Biochemist: The site on this DUF427 domain-containing protein from Rhodospirillales mixes aromatic rings and prolines with charged side chains. How does a nanobody cover the greasy parts while accommodating the charges?

The target is: MTDESHRAEISMAGEPYVAKVAGVTVARSDRAMVLEEVYGEKSYPPVIYFPREDVAAESLQPTDHHSHCPIKGDASYFTVKADGEALENAAWTYPQPLPQAAAVKGYVAFYPDKVIVERA

The starting nanobody is: QVQLQESGGGTVQPGGSLKLSCSAAPEFMAFVKVAGWFRQAPGQEREFVAGIVMRDGSTYYADSVKGRFTISRDNAMNAVYLQMNSVKAEDTAVYYCAAKFELNLRFREKDFDYWGQGTQVTVSS

Co-folded model of the target and the binder:
């Protein structure tokens, strides 16, 4: 079932973060979380998760795309809209995460090559 | 150990078509710079089939599949595909999705860091 070598760790970012599309801020939070994921000895770059209420509601349009992670659960996706741009499936969320991802339930993360995520 | 998942394998007649898909969690796909497909027939080494640079969509193919197979990325679906057309008996193999976070144009098995478990493609009448 769950591979012990595949783990996720979640912590508070401890600093404010913003997400921007074409210079327009679509999220800003003092309460962002950092998700770090490890496969055996290999690690992914960290991912910043924003509380849903800290993301501009008009920027997110749900899509029909879904994906599955065996340790985080099922992700749902959004098109991110700002400044006349529509970036299809550029954000995701885990509405009902598995235990290792419980701390980011309902939080929103963004693809970094579509949405700029940086310290504020 | 890695969570790349292939789908779409099965049995197909010579001259037919199949489309393979490769997916993973968004935290993984977000950082892939190069993805590819490899295949392994019984008793053979795993061989390169096709590769794609995720950022710009540049594609690369083994000579044995050029003109018949197409690798693609769907930015909207965050997935990598292998469209297999005009399949031949020698295309029978287990097909593996592979990925790396480094942007380089080396397509040997050892140049890829992450692998799926494979999906069987069988070409038979």
């Amino acid at each position: 079932m769950t591979d012990e070598s595949h783990r996720a760790e979640i912590s508070m970012a401890g600093e404010p973060y913003v997400a921007k599309v074409a210079g327009v801020t679509v999220a800003r939070s003092d309460r962002a979380m950092v998700l770090e994921e490890v496969y055996g000895e290999k690690s992914y770059p960290p991912v910043i998760y924003f509380p849903r209420e800290d993301v501009a509601a008009e920027s997110l349009q749900p899509t029909d795309h879904h994906s599955h992670c065996p340790i985080k659960g099922d992700a749902s996706y959004f098109t991110v809209k700002a400044d006349g741009e529509a970036l299809e499936n550029a954000a995701w969320t885990y509405p009902q995460p598995l235990p290792q991802a419980a701390a980011v339930k309902g939080y929103v993360a963004f693809y970094p090559d579509k949405v700029i995520v940086e310290r504020a | 150990q890695v969570q790349l998942q292939e789908s779409g394998g099965g049995t197909v007649q010579p001259g037919g078509s199949l489309k393979l898909s490769c997916s993973a969690a968004p935290e993984f796909m977000a950082f892939v710079k190069v993805a590819g497909w490899f295949r392994q027939a019984p008793g053979q080494e795993r061989e390169f089939v096709a590769g794609i640079v995720m950022r710009d969509g540049s594609t690369y193919y083994a000579d044995s599949v050029k003109g018949r197979f197409t690798i693609s990325r769907d930015n909207a679906m965050n997935a990598v595909y292998l469209q297999m057309n005009s399949v031949k008996a020698e295309d029978t193999a287990v097909y593996y999705c592979a990925a790396k976070f480094e942007l380089n144009l080396r397509f040997r098995e050892k140049d890829f860091d992450y692998w799926g478990q494979g999906t069987q493609v069988t070409v038979s009448s």

Structural biologist: Every structure and binding outcome here is computed rather than measured. Numbering runs sequentially along each chain, with no antibody scheme. Initially, the binder's CDR1 lies against target Tyr44, Trp92 and Tyr111, its CDR3 meets target Lys42 and Tyr44, and framework residues add further contacts.

Biochemist: Do F28L and F31N, both in CDR1, make the modelled binder stickier?

Structural biologist: Yes, stickier, and this becomes the best design so far. Leu28 keeps phenylalanine's contact with target Tyr44. Asn31 still touches target Pro45 but gives up Val47 and Pro112, while binder Glu27 gains target Tyr44. The contacts don't clearly explain the gain, and this variant alone cannot credit either change.

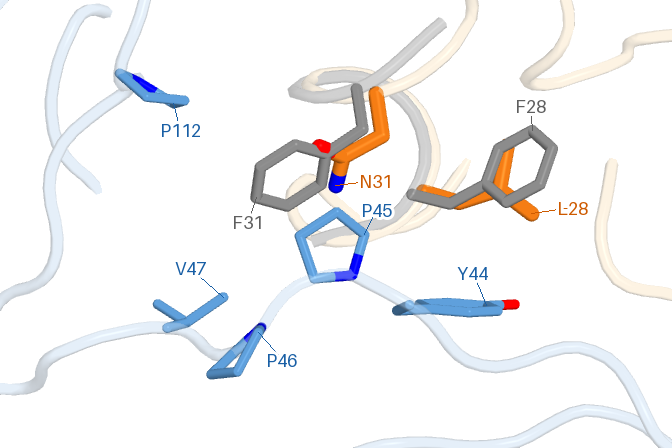
F28L and F31N near target Tyr44, Pro45, Val47 and Pro112, with old side chains gray, new ones orange and target residues blue. In every panel, a dashed line is a polar contact in that particular model; the text goes by what most predictions agree on, which may be fewer bonds.

Biochemist: How does predicted affinity respond to N31F with F101R in CDR3?

Structural biologist: It falls sharply, and no reliable pose emerges. Asn31 had touched target Pro45, and Phe101 target Tyr44. Arginine may suit that aromatic contact poorly, especially near target Lys42, but the changes aren't separated.

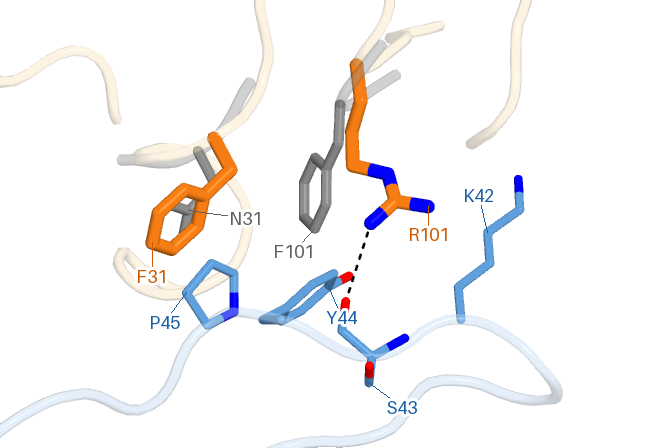
N31F and F101R near target Lys42, Tyr44 and Pro45.

Biochemist: Is E27P expected to increase affinity?

Structural biologist: No, a decrease is expected. Glu27 forms a salt bridge with target Lys72 and hydrogen bonds to Tyr49 and Tyr94, despite sitting near the target's like-charged Glu37. Proline trades these for packing against target Val47, Trp92 and Tyr111, and the backbone of binder Pro26 bonds to target Lys72. In this setting, that apparently doesn't repay the lost polar bonds.

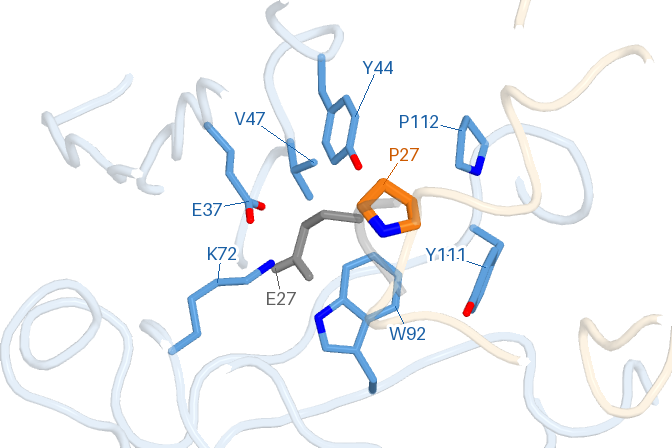
E27P among target Glu37, Val47, Lys72, Trp92 and Tyr111.

Biochemist: Does L28F disrupt the predicted association?

Structural biologist: Yes, severely. Either side chain touches target Tyr44, but with phenylalanine, binder Glu27 loses that tyrosine and the framework's hydrogen bonds rearrange. I infer that leucine fits better than the larger, flat ring, which suggests it contributed to the first gain.

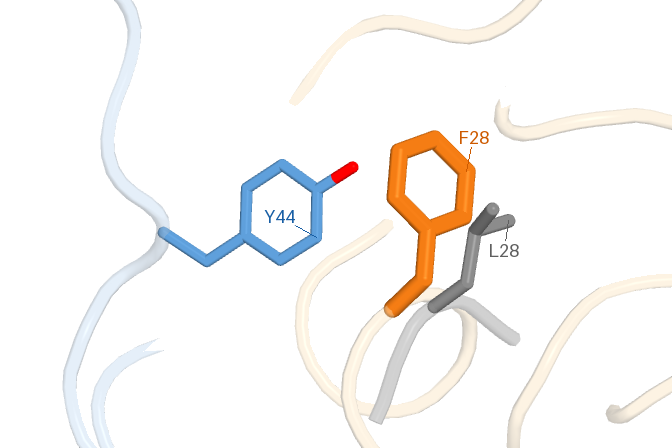
L28F beside target Tyr44.

Biochemist: Would M29N in CDR1 and Y114L in CDR3 make it stickier?

Structural biologist: No, less sticky in the prediction. Asn29 rests against target Tyr111, which methionine only grazed. However, Tyr114 spanned target Tyr39 and Tyr44, and leucine reaches only Tyr44. Losing that aromatic reach may cost more than Asn29 adds.

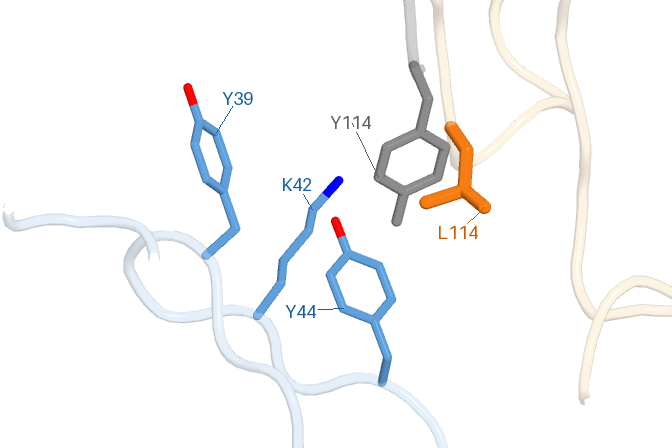
Y114L near target Tyr39, Lys42 and Tyr44.

Biochemist: What happens to predicted affinity with N31Y?

Structural biologist: It falls. Tyrosine keeps asparagine's contact with target Pro45 and adds Pro112, so the contacts don't explain the loss. Its hydroxyl might be awkward to accommodate here.

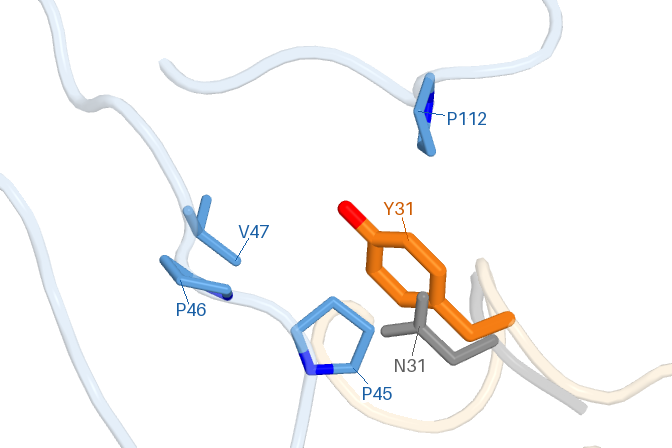
N31Y near target Pro45, Val47 and Pro112.

Biochemist: Should we expect higher affinity from A30N in CDR1 with Y114W?

Structural biologist: No, we should expect lower. Asn30 adds target Pro112 to alanine's contact with Tyr111, and Trp114 adds target Lys42 to Tyr39 and Tyr44. Meanwhile, binder Asp113 loses its salt bridge to target Lys42, and binder Glu27 stops packing against target Tyr94. Those losses may matter, but neither change can be blamed individually.

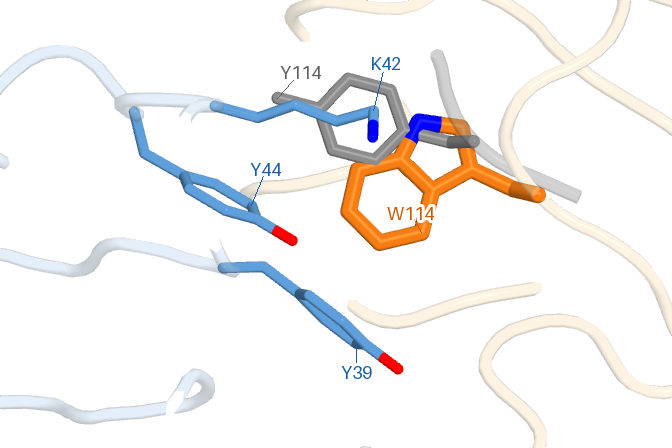
Y114W near target Tyr39, Lys42 and Tyr44.

Biochemist: Do E27S and Y114V disrupt association in the model?

Structural biologist: Yes, so badly that the binder has no dependable placement. Serine lacks glutamate's charge and reach toward target Lys72, Tyr49 and Tyr94, and valine lacks the ring that met target Tyr39 and Tyr44. Shrinking both side chains plausibly weakens both loops' hold.

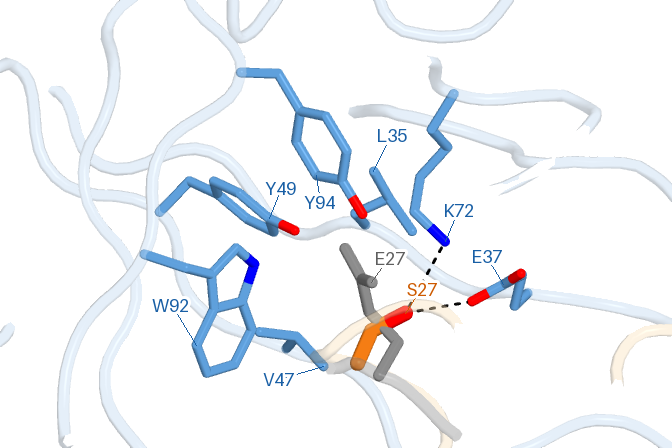
E27S among target Glu37, Tyr49, Lys72, Trp92 and Tyr94.

Biochemist: Is the binder predicted to be stickier with P26K in CDR1 and Y114F?

Structural biologist: No, far less sticky, with no convincing pose. Pro26 had nestled against target Ala75, Tyr77, Trp92 and Tyr111, a poor home for a flexible, charged lysine. Phe114 removes only a hydroxyl, so I suspect Lys26, though the pair doesn't prove it.

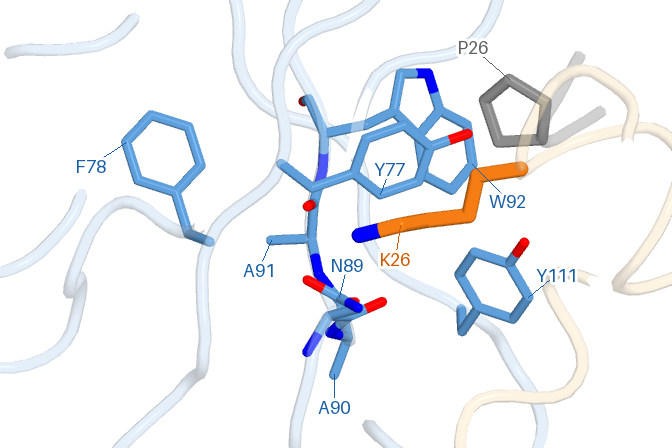
P26K, laid onto the earlier design's pose, near target Tyr77, Trp92 and Tyr111.

Biochemist: Describe the predicted effect of L28P with F101L.

Structural biologist: Affinity drops steeply, and the pose becomes uncertain. Leu28 and Phe101 both leaned on target Tyr44. Proline constrains the backbone and leucine removes an aromatic face, so either could spoil the grip on that ring.

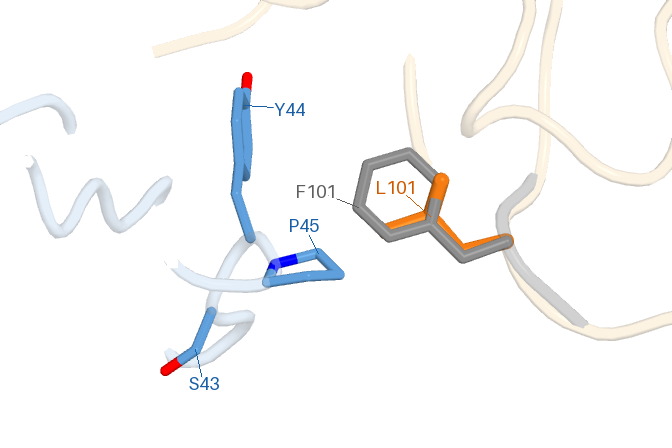
F101L, laid onto the earlier design's pose, near target Ser43, Tyr44 and Pro45.

Biochemist: Are E27P and N31F together expected to increase affinity?

Structural biologist: Yes, an increase is expected, making this the best design so far, with Leu28 retained. Pro27 gives up glutamate's polar bonds and sits against target Tyr44, Val47 and Trp92, while binder Pro26 again bonds through its backbone to target Lys72. Phe31 covers target Tyr44, Pro45 and Pro112, where asparagine touched only Pro45. Since E27P alone lost ground, Phe31 makes the difference alongside Pro27, perhaps by completing a continuous nonpolar surface.

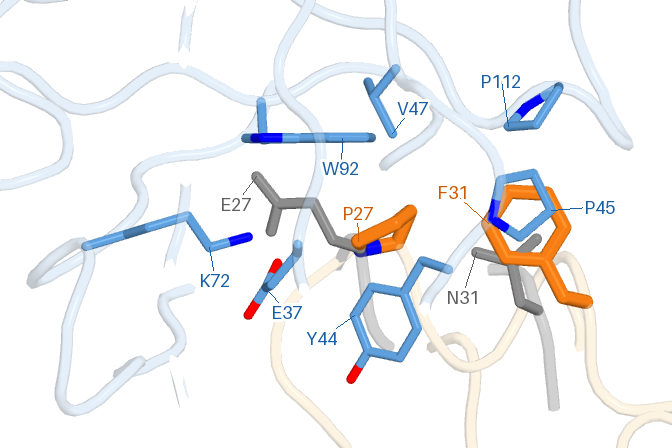
E27P and N31F near target Tyr44, Pro45, Val47, Lys72, Trp92 and Pro112.

Biochemist: Does P26W with D113P in CDR3 disrupt the predicted association?

Structural biologist: Yes, drastically, leaving no trustworthy pose. Tryptophan may be too bulky for proline's place among target Tyr77, Trp92 and Tyr111. Pro113 also removes a negative charge beside target Lys42 and restricts the loop, so the cause remains ambiguous.

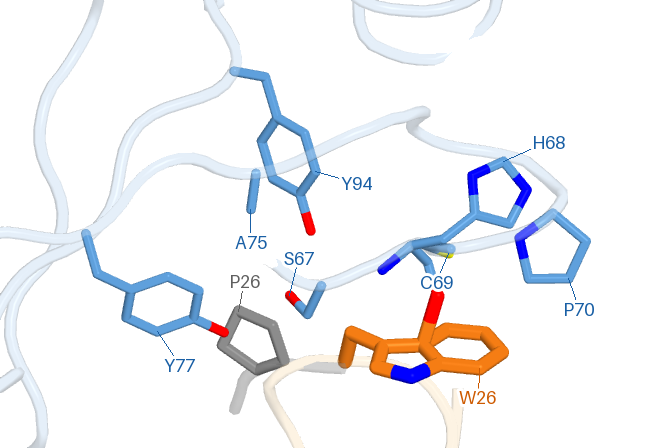
P26W near target Cys69, Ala75, Tyr77 and Tyr94.

Biochemist: Does Y114W by itself make the modelled binder stickier?

Structural biologist: Yes, and it is carried forward as the best design so far. Here Tyr114 touched target Lys42 and Tyr44, whereas tryptophan lies across Tyr39, Lys42 and Ser43. Binder Gln3 gains a hydrogen bond to target Lys42, although binder Asp113 stops packing against it. The broader ring seems to suit this stretch. Its earlier loss may reflect the accompanying A30N or the different CDR1.

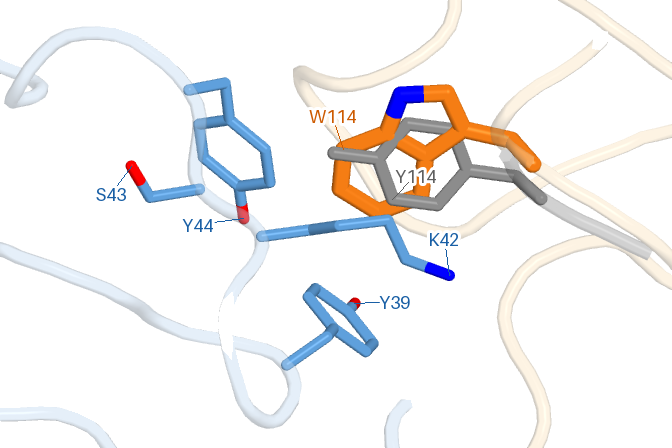
Y114W near target Tyr39, Lys42, Ser43 and Tyr44.

Biochemist: Where does predicted affinity go with P26L and L28S?

Structural biologist: Far down, with no settled pose. Leucine is nonpolar but lacks the ring that may shape the backbone for bonding to target Lys72. Serine offers target Tyr44 little of Leu28's greasy surface. Either could be responsible.

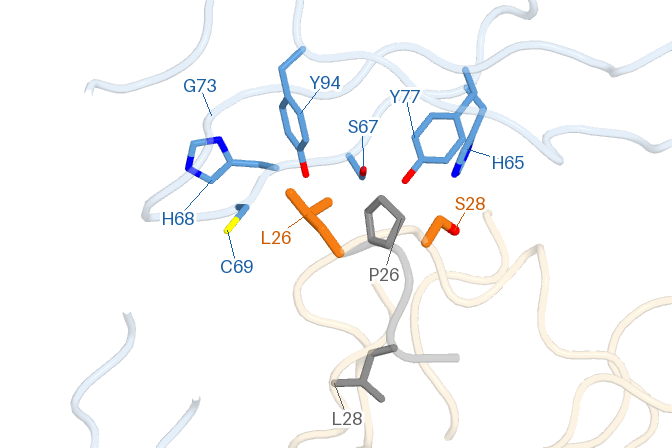
P26L and L28S, with target His65, Cys69, Tyr77 and Tyr94.

Biochemist: Is an increase in affinity expected from P26L with D113L?

Structural biologist: No, a large decrease, again without a credible pose. Leu28 stays this time, but Pro26 is gone from the target's aromatic cluster. Asp113 bonded to target Lys42 through its backbone, which leucine could also do, though it offers no complementary charge. Pro26's replacement is the recurring suspect, although it is never isolated.

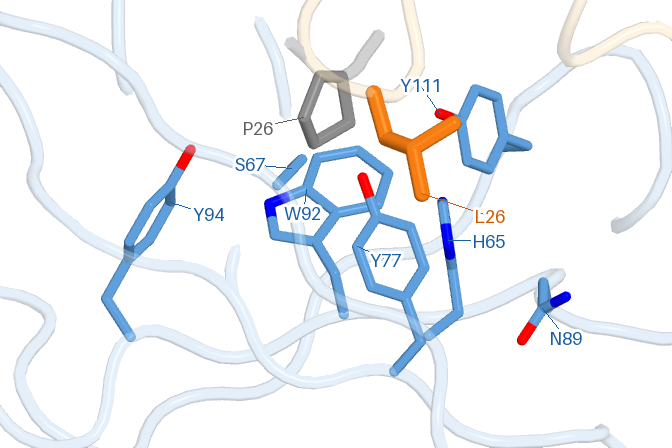
P26L, laid onto the earlier design's pose, near target Tyr77, Trp92 and Tyr111.

Biochemist: Do F31A and F101L disrupt the modelled association?

Structural biologist: Yes, greatly. Both phenylalanines touched target Tyr44, with Phe31 also covering Pro45 and Pro112, and neither replacement keeps a consistent contact. Binder Pro27 loses target Tyr44 too, and the hydrogen bonds from binder Gln3 and Asp113 to target Lys42 disappear. Removing both rings seems to loosen this whole side of the interface.

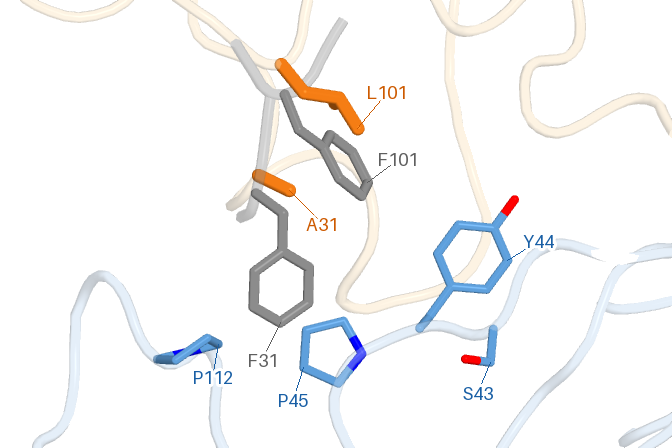
F31A and F101L near target Tyr44, Pro45 and Pro112.

Biochemist: Is the binder predicted to be stickier with W114T?

Structural biologist: No, less sticky. Threonine makes no lasting contact where tryptophan covered target Tyr39, Lys42 and Ser43, and the same hydrogen bonds to target Lys42 vanish. The large ring probably helps hold its neighbors in place.

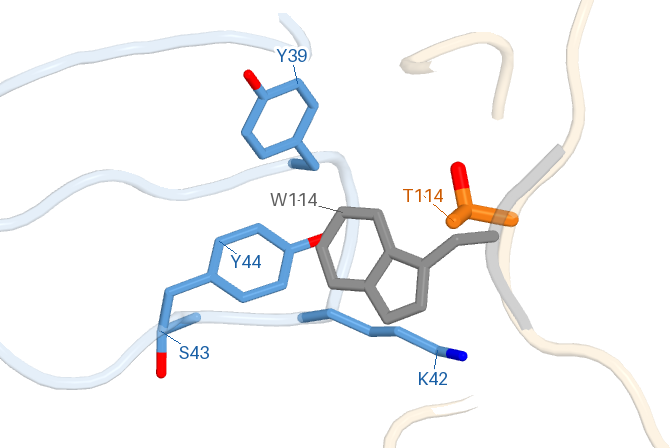
W114T near target Tyr39, Lys42, Ser43 and Tyr44.

Biochemist: What does F31H do to predicted affinity?

Structural biologist: It holds about steady, so Phe31 stays. Histidine keeps target Tyr44 and Pro45 but loses Pro112, while binder Gln1 picks up target Tyr39. A smaller, more polar ring apparently suffices here.

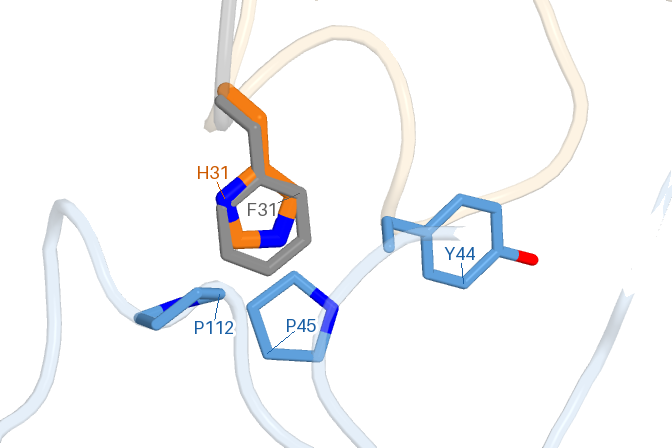
F31H near target Tyr44, Pro45 and Pro112.

Biochemist: Which design comes out best overall?

Structural biologist: The one with E27P, F28L and Y114W, with position 31 back to its original phenylalanine. It is predicted to bind far better than the start, with a confidently modelled interface.

Its sequence is: QVQLQESGGGTVQPGGSLKLSCSAAPPLMAFVKVAGWFRQAPGQEREFVAGIVMRDGSTYYADSVKGRFTISRDNAMNAVYLQMNSVKAEDTAVYYCAAKFELNLRFREKDFDWWGQGTQVTVSS

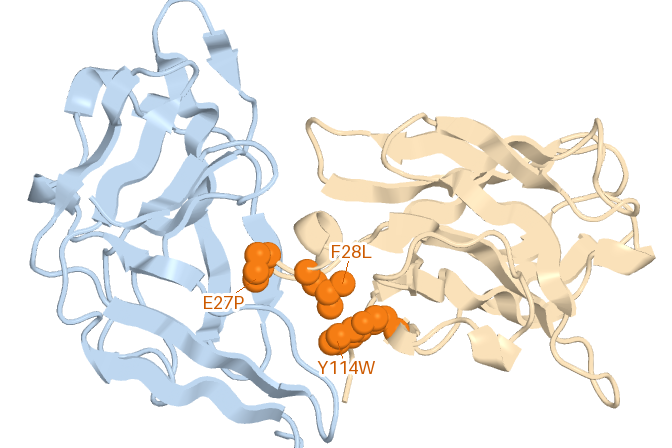
The whole final complex, with the target pale blue, the binder pale orange and side chains that differ from the start as orange spheres.

Biochemist: So what does this target want from a binder?

Structural biologist: The predictions favor a compact, largely nonpolar CDR1. Pro26 sits against target Tyr77, Trp92 and Tyr111, with its backbone bonded to Lys72. Leucine at binder position 28 suits target Tyr44. Proline at 27 is favored alongside phenylalanine at 31, where histidine does about as well, but with asparagine at 31, glutamate and its polar bonds are preferred.

In CDR3, they favor Phe101 against target Tyr44 and a broad tryptophan at 114 across target Tyr39, Lys42 and Ser43, with binder Asp113 alongside. Framework residues 75 to 78 also touch the target, but their preferences are untested.

The changes to avoid, each judged in one setting, are phenylalanine at 28, tyrosine at 31 and threonine at 114. Every variant replacing binder Pro26, Phe101 or Asp113 also fares far worse, though always with a second change, so the case for keeping each is less direct.